# Substitutions in an antibody Fv against a Microbacterium tail protein

The starting design is an antibody Fv of 232 residues, modelled against a Microbacterium tail protein, or possibly one domain of it.

Target sequence: MFNPLYMTESKITIGGTAYEAEISGVRLTPTSSTATWKGLKKGSSFTKGGLATWVAGINFGQDHEAANSLSTFLFEHEGEEFPFVIEPIDGGTGFSGTLIAQAGEIGGDVDTFGAASVTLPVQGKPTRTPAA

Starting design: VH: QVQLLESGGGLVQPGGSLRLSCAASGFPGRTPFMSWVRQAPGKGLEWVSGISFFGDDIYYADSVKGRFTISRDNSKNTLYLQMNSLRAEDTAVYYCARTRKFYGHNLIIDYWGQGTLVTVSS VL: QSVLTQPPSASGTPGQRVTISCSGSSSNIGGYWVSWYQQLPGTAPKLLIYKNNKRPSGVPDRFSGSKSGTSASLAISGLQSEDEADYYCSAWDDSLDALVFGGGTKLTVL

Folding the sequences together gives this model.
Amino acid sequence: MFNPLYMTESKITIGGTAYEAEISGVRLTPTSSTATWKGLKKGSSFTKGGLATWVAGINFGQDHEAANSLSTFLFEHEGEEFPFVIEPIDGGTGFSGTLIAQAGEIGGDVDTFGAASVTLPVQGKPTRTPAA
Amino acid sequence: QVQLLESGGGLVQPGGSLRLSCAASGFPGRTPFMSWVRQAPGKGLEWVSGISFFGDDIYYADSVKGRFTISRDNSKNTLYLQMNSLRAEDTAVYYCARTRKFYGHNLIIDYWGQGTLVTVSS
Amino acid sequence: QSVLTQPPSASGTPGQRVTISCSGSSSNIGGYWVSWYQQLPGTAPKLLIYKNNKRPSGVPDRFSGSKSGTSASLAISGLQSEDEADYYCSAWDDSLDALVFGGGTKLTVL
Repeated sequence: MFNPLYMTESKITIGGTAYEAEISGVRLTPTSSTATWKGLKKGSSFTKGGLATWVAGINFGQDHEAANSLSTFLFEHEGEEFPFVIEPIDGGTGFSGTLIAQAGEIGGDVDTFGAASVTLPVQGKPTRTPAA
Repeated sequence: QVQLLESGGGLVQPGGSLRLSCAASGFPGRTPFMSWVRQAPGKGLEWVSGISFFGDDIYYADSVKGRFTISRDNSKNTLYLQMNSLRAEDTAVYYCARTRKFYGHNLIIDYWGQGTLVTVSS
Repeated sequence: QSVLTQPPSASGTPGQRVTISCSGSSSNIGGYWVSWYQQLPGTAPKLLIYKNNKRPSGVPDRFSGSKSGTSASLAISGLQSEDEADYYCSAWDDSLDALVFGGGTKLTVL
């Protein structure tokens, strides 16, 4: 009856590219907010007491040298809309939607591997797809 | 390397139907937004339709609403345009277009196919 | 016709600077990015300018774009014979809920 989530092997794609190897954590979070997204047009505003705004929180390792890394992707595509799919358990229930790319942190402390955290806006509510 | 390859154009009578296809290849990721743009002989460009990756955002020009249907098959990386109730004014070269969509409806067409000619004539 | 107005033609001699205007409204250029497309005779269009004034890789820096209020302009300095083409501006329009193109400008290099 009760099936608690235990995350060990997630599947994560953005723009059709898999990023699980670079990602140490991902979460889809509904936020209650009276703030309006600046620059959004027609029907994209979030009003006080209205529907929640969703965000994708992503923790990842930085790689600014590879052309296909998540770091490079977010930097090159700032403001652009991309499809995403998250399966918290590989092969389990999937959550999909459209996110807006935003550049992540560049750099960090010397003599360590750089990590970054980004919060990417999601258009509307993610779609839930039960496991096939 | 990067290619958009349209097919399905041809000669058709008024009231007839055609289905255009566009195969996308060589792009480093998925093609998140796709468009059809047409150009009548000797005329300018007209954006006809656009579709998001999951098909949850679909747009049509007023001139084609109710007659044309855009769709895509992401497993084949292929874009379609089903054209019904064709009229002489639909005669044009139809371009498949990879489109970058930014929040707030800013659209940029960064790749164009070679086009396929549709002629609607008796 | 189109809600984006361009002159139907423009001309210049090699080495000159030519500008092509694109006039719109608050429902399009006033609120959205302008792109410019170049169409050489017998070919598909290609992206020339995006985000009002940015050039894709491979586009010479003698092409420049600008936007002011509800109008945009494409400038071509050091005009060359291969610049002879049709030029289209484009922006989203809120009223039409569509991407729109200007009517196009045929540039002749004399």

Numbering is sequential along each chain. Binder residues are marked HC (heavy chain) or LC (light chain), and unmarked residues belong to the target. All structures and binding outcomes here come from computation, not measurement.

The Fv sits mainly on the target strand from G79 to P83. In CDR-H3, HC R100 and HC K101 form salt bridges with E80 and E81, HC F102 lies against G79 and E80, and HC Y103 meets L40 and I100. HC K101 and HC Y103 also make backbone hydrogen bonds to the strand. CDR-H1 reaches G15, G16 and F82, while CDR-H2 covers P83, S96 and G97. Each step is compared with the template, the best design so far.

## Step 1. HC F102Y/Y103W and LC Y32F

HC F102Y/Y103W with LC Y32F scores below the template. The new hydroxyl of HC Y102 hydrogen-bonds to E80. HC W103 keeps its backbone bond to G79 and its contact with I100, but exchanges L40 for K38 and G79, while LC F32 gains K41. With contacts mostly added, the decline has no evident cause.

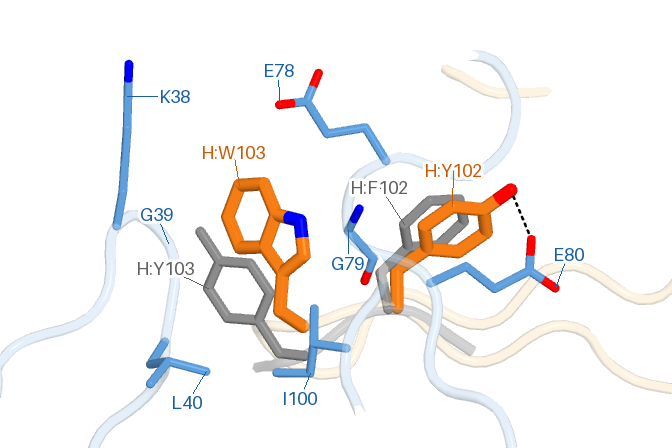
HC Y103W and HC F102Y near target K38, L40, G79, E80 and I100, with old side chains gray, new ones orange and target residues blue. These views use one predicted model apiece and draw its polar contacts as dashes; the text counts only contacts that most of the models share.

## Step 2. HC R30L/F54W

With HC R30L/F54W, predicted affinity increases. In CDR-H1, HC L30 preserves the arginine's contacts with G15 and G16 and adds P83. In CDR-H2, HC W54 extends to V85 and hydrogen-bonds to the G97 backbone, which a phenylalanine ring cannot do. Both plausibly improve coverage of the nonpolar surface around P83, though their shares cannot be separated. The pair enters the template.

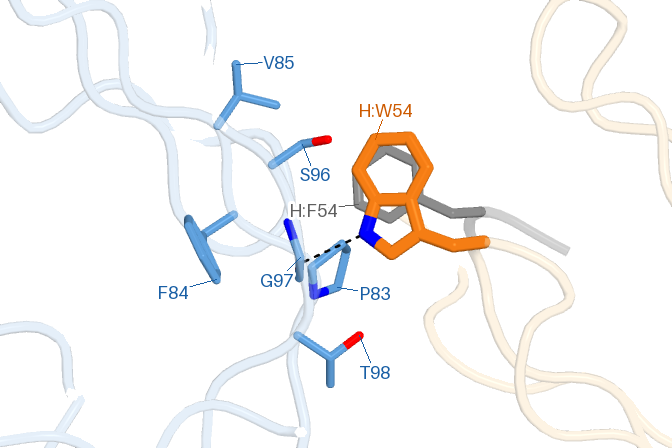
HC F54W beside target P83, V85, S96 and G97.

## Step 3. HC F102I and LC Y32E

HC F102I combined with LC Y32E scores far below the template. HC I102 still meets G79 and E80, LC E32 makes no stable contact, and HC P32 loses P83. A branched side chain may cover this glycine-containing stretch less well than a flat ring, but the contacts hardly explain so large a drop.

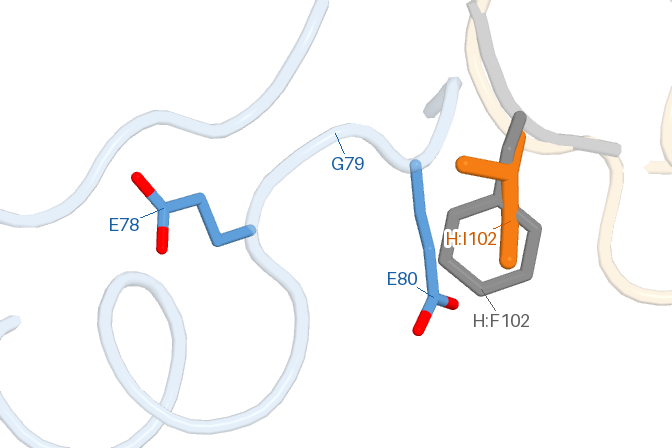
HC F102I beside target E78, G79 and E80.

## Step 4. HC F53R/F102M

After HC F53R/F102M, predicted affinity decreases sharply, and the Fv cannot be placed reliably. In the template, HC F53 rests on P83 and HC F102 on G79 and E80. Replacing both rings with flexible side chains, one of them charged, may remove two supports at once.

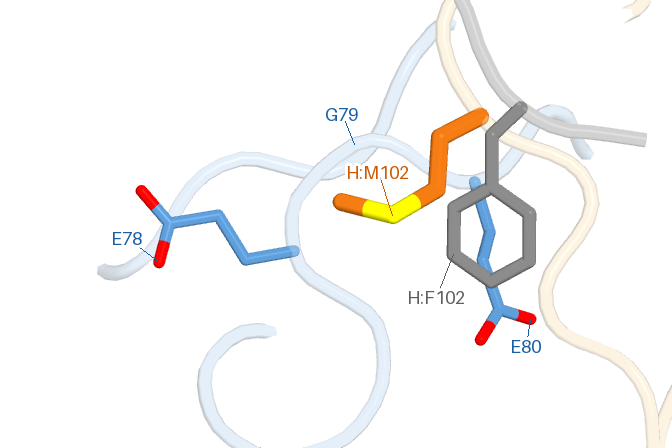
HC F102M with target E78, G79 and E80.

## Step 5. HC K101N and LC Y32R

The variant carrying HC K101N and LC Y32R scores below the template. HC N101 keeps the backbone bond to E81 but replaces the salt bridge with a neutral hydrogen bond. LC R32 only grazes K41. HC G104 gains a bond to E81, and HC Y103 shifts from I100 toward G79. The lost charge pairing is a plausible cause, though not an isolated one.

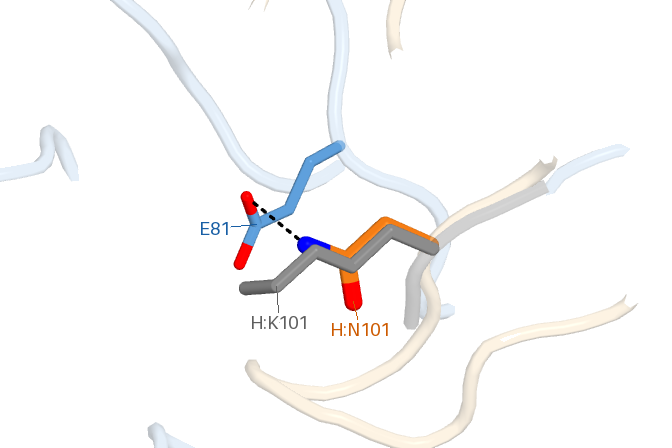
HC K101N beside target E81.

## Step 6. HC P32Y/F102L/Y103T

HC P32Y/F102L/Y103T brings a large decrease in predicted affinity and leaves the binding mode uncertain. It removes both aromatic rings that CDR-H3 presents near G79, and puts a bulky residue where HC P32 fits against F82 and P83. Any of these substitutions could be responsible.

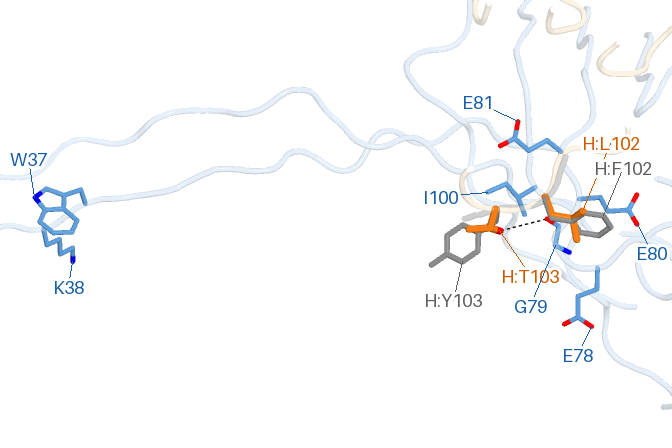
HC Y103T and HC F102L with target K38, G79, E80 and I100.

## Step 7. HC F102K/Y103V and LC D94M

With HC F102K/Y103V and LC D94M, the design scores far below the template, again without a dependable placement. LC D94 has no stable contact in this template, so suspicion falls on the lost rings. A lysine near E80 might seem complementary, but it does not rescue this combination.

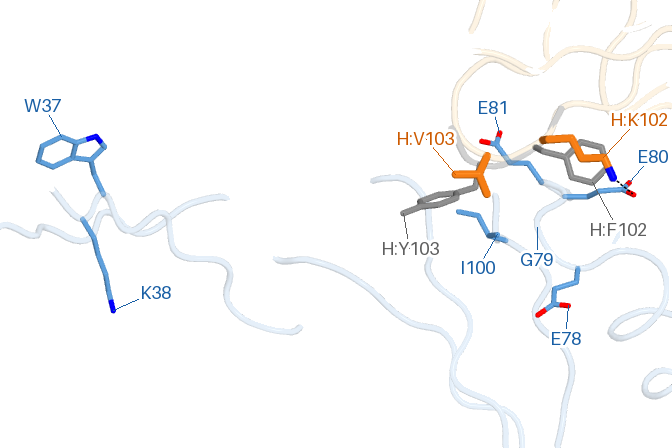
HC Y103V and HC F102K with target K38, G79, E80 and I100.

## Step 8. HC P28E/D56N/N106I

Predicted affinity increases with HC P28E/D56N/N106I. None of these positions previously held a stable contact, and now only HC N56 brushes the target, at Q123. The main changes lie elsewhere: HC D57 hydrogen-bonds to Q123, HC G104 bonds through its backbone to E81, and HC Y103 trades I100 for packing on G79. The benefit may be indirect, through loop shape or reduced negative charge near an acidic site. All three substitutions are carried forward.

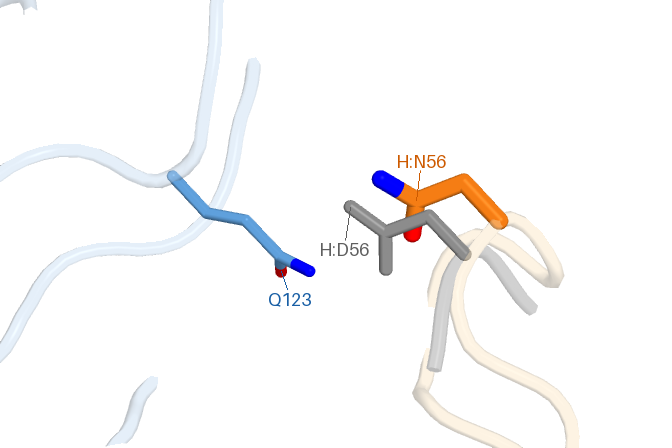
HC D56N beside target Q123.

## Step 9. HC L30R/T31D/W54F

HC L30R/T31D/W54F, which includes two reversions, scores below the template. HC R30 loses the backbone bond to G15 and makes only glancing contacts, HC F54 no longer holds G97, and HC P32 leaves F82 and P83. HC D31 gains G15, P83 and a hydrogen bond to the G16 backbone, apparently without compensating. The result agrees with step 2.

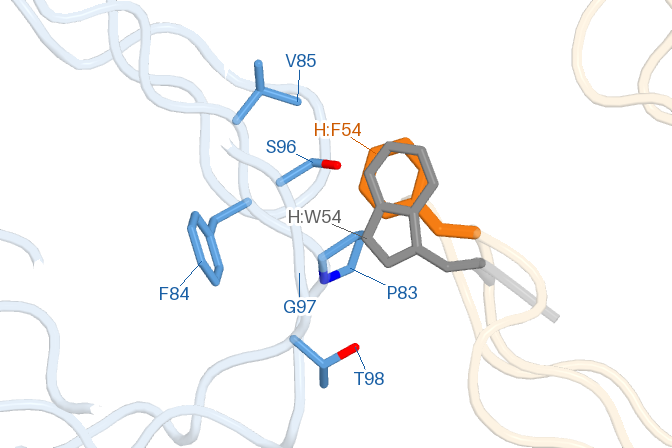
HC W54F beside target P83, V85, S96 and G97.

## Step 10. HC L30H/W54V

On introducing HC L30H/W54V, predicted affinity decreases. HC H30 reproduces the leucine's contacts, whereas HC V54 gives up P83, V85, S96 and the G97 hydrogen bond, only skimming G97 and T98. HC P32 also loses P83. The likelier cause is that valine is too small to span the surface tryptophan covers.

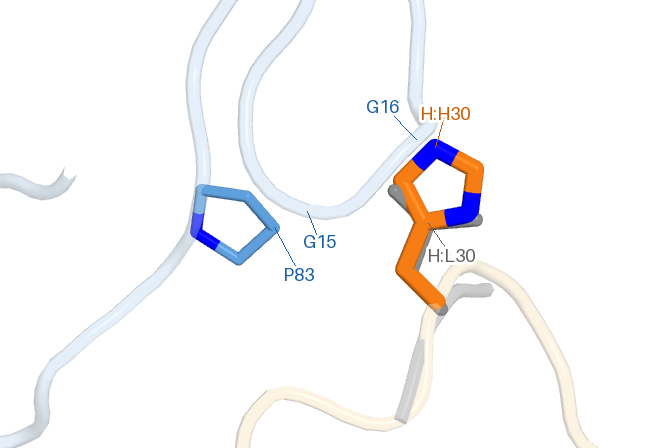
HC L30H beside target G15, G16 and P83.

## Step 11. HC P32V and LC Y32F

Together, HC P32V and LC Y32F score below the template. HC V32 fails to keep the proline's contacts with F82 and P83, and LC F32 loses a marginal contact with K41. HC L30 also releases G15 and G16, while HC T31 moves onto G15. This suggests that the rigid proline helps position CDR-H1 as well as packing directly.

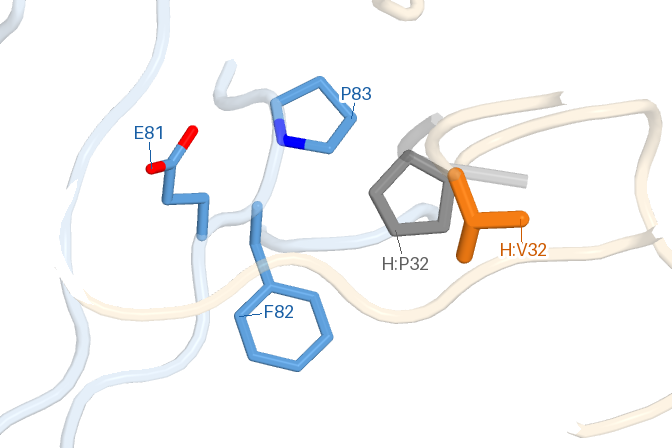
HC P32V beside target E81, F82 and P83.

## Step 12. HC L30R/F102Y/G104I

For HC L30R/F102Y/G104I, predicted affinity decreases markedly, and the Fv shifts on the target. HC I104 reaches F46 but lacks the glycine's backbone bond to E81. HC R30 loses its bond to G15, and HC H105 leaves K41. HC Y102 again hydrogen-bonds to E80, without a net benefit. A side chain at HC position 104 may disturb the loop's fit, although the other substitutions could contribute.

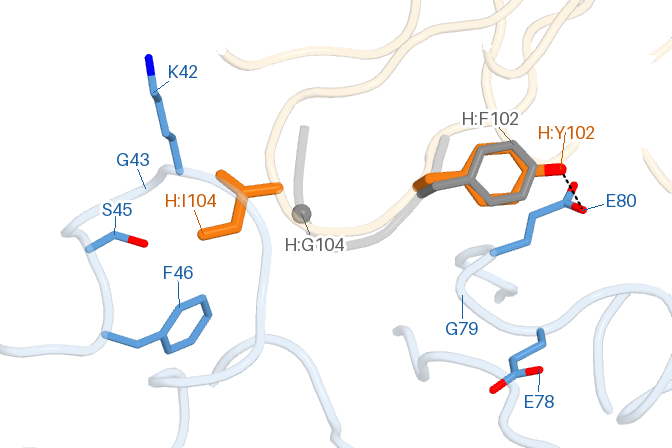
HC G104I and HC F102Y near target F46, G79 and E80.

## Step 13. HC D57K and LC D94L

The pairing of HC D57K with LC D94L scores below the template. HC D57 lies near the like-charged E81, so reversing its charge looks attractive. However, the lysine finds no stable partner and forfeits hydrogen bonds to S45 and Q123. LC L94 removes a salt bridge that this template makes with K41, and HC H105 loses K41 too. These polar contacts seem to outweigh any relief of repulsion.

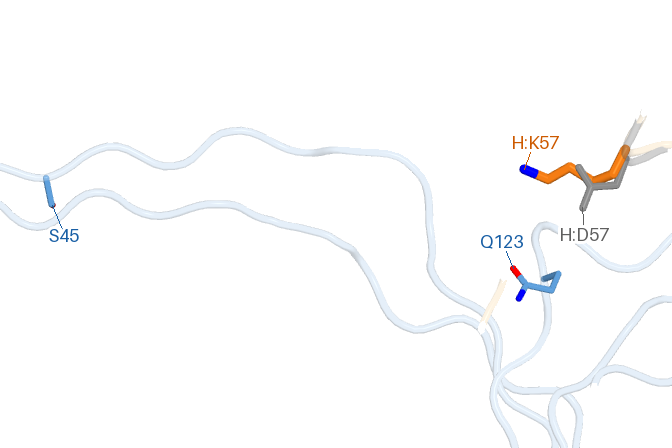
HC D57K beside target S45 and Q123.

## Step 14. HC Y59K/Y103W

HC Y59K/Y103W leaves predicted affinity essentially unchanged, and the template stays. HC K59 loses only a faint contact with S45. HC W103 retains L40, G79 and the backbone bond, exchanging G39 for I100. The salt bridges to E81 and K41 and the bond from HC D57 to Q123 disappear, so the larger ring may be offsetting losses elsewhere.

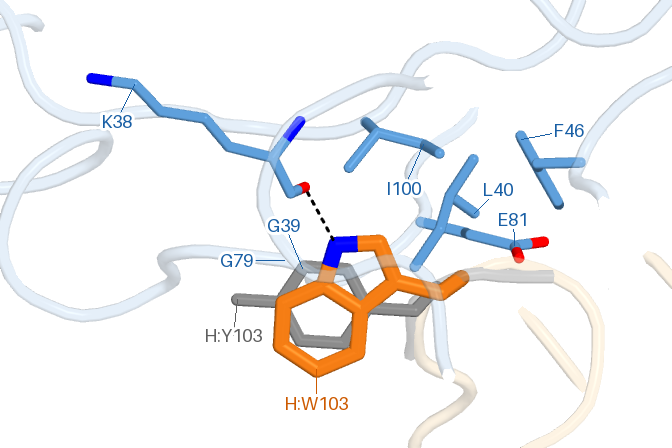
HC Y103W among target G39, L40, G79 and I100.

## Step 15. HC P32Y/Y103L/G104K

A design with HC P32Y/Y103L/G104K scores far below the template and sits differently. HC L103 touches only I100, losing the backbone bond to G79, and HC K104 loses the bond to E81. HC Y32 makes no stable contact, and HC L30 releases G15 and G16, as in step 11. Disturbing both loops together probably explains the size of the loss.

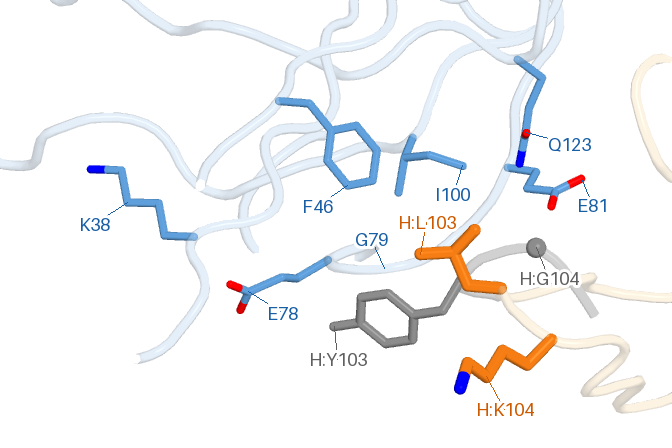
HC Y103L and HC G104K near target F46, G79, E81 and I100.

## Step 16. HC Y103D and LC Y32I

Predicted affinity decreases with HC Y103D and LC Y32I. HC D103 keeps the backbone bond to G79 and touches I100, but gives up G39 and L40 and brings a negative charge close to E81. The bond from HC G104 to E81 disappears, and both HC H105 and the substituted LC position lose K41. Repulsion and reduced packing are both plausible causes.

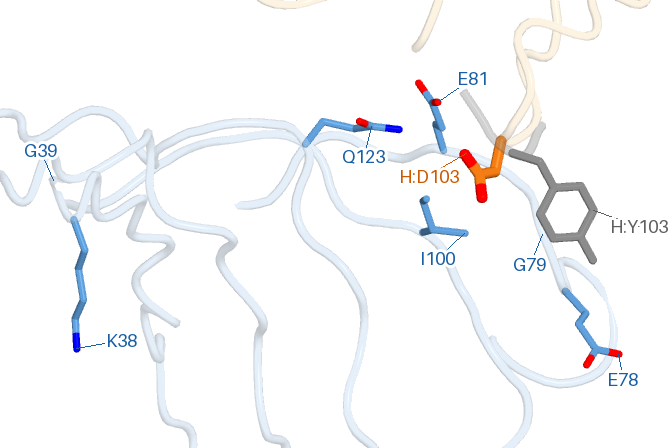
HC Y103D near target G39, G79, E81 and I100.

## Best design and the target's preferences

The best design combines steps 2 and 8, giving HC P28E/R30L/F54W/D56N/N106I with an unchanged LC. It scores far above the starting design, although its predicted interface is only moderately confident.

Final design: VH: QVQLLESGGGLVQPGGSLRLSCAASGFEGLTPFMSWVRQAPGKGLEWVSGISFWGNDIYYADSVKGRFTISRDNSKNTLYLQMNSLRAEDTAVYYCARTRKFYGHILIIDYWGQGTLVTVSS VL: QSVLTQPPSASGTPGQRVTISCSGSSSNIGGYWVSWYQQLPGTAPKLLIYKNNKRPSGVPDRFSGSKSGTSASLAISGLQSEDEADYYCSAWDDSLDALVFGGGTKLTVL

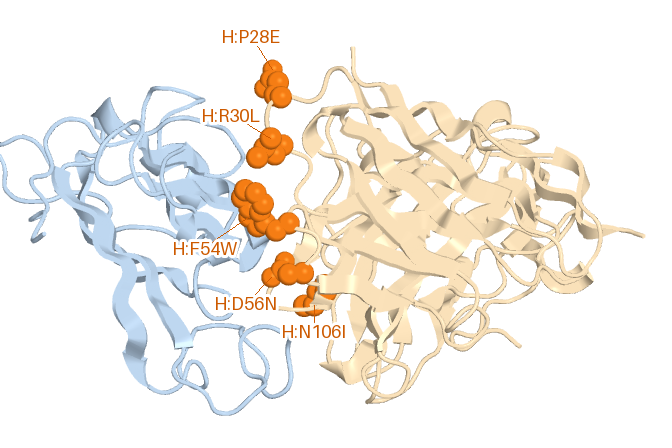
The whole final complex, with the target pale blue, the binder pale orange and side chains that differ from the start as orange spheres.

Because every step changes several residues, preferences at single positions remain inferences. Along the acidic strand, the predictions favor backbone hydrogen bonds to G79 and E81, with positive side chains at HC R100 and HC K101 facing E80 and E81. They also favor phenylalanine at HC 102, a large aromatic at HC 103 and glycine at HC 104.

Around P83, they favor nonpolar coverage by HC L30, HC P32, HC F53 and HC W54, whose ring also offers a hydrogen bond to G97. At the edges, HC D57 suits S45 and Q123, and LC D94 pairs with K41.

The predictions argue against removing the CDR-H3 rings, placing an acid at HC 103, replacing HC P32 or HC G104, and reversing a charge without considering the hydrogen bonds it already makes.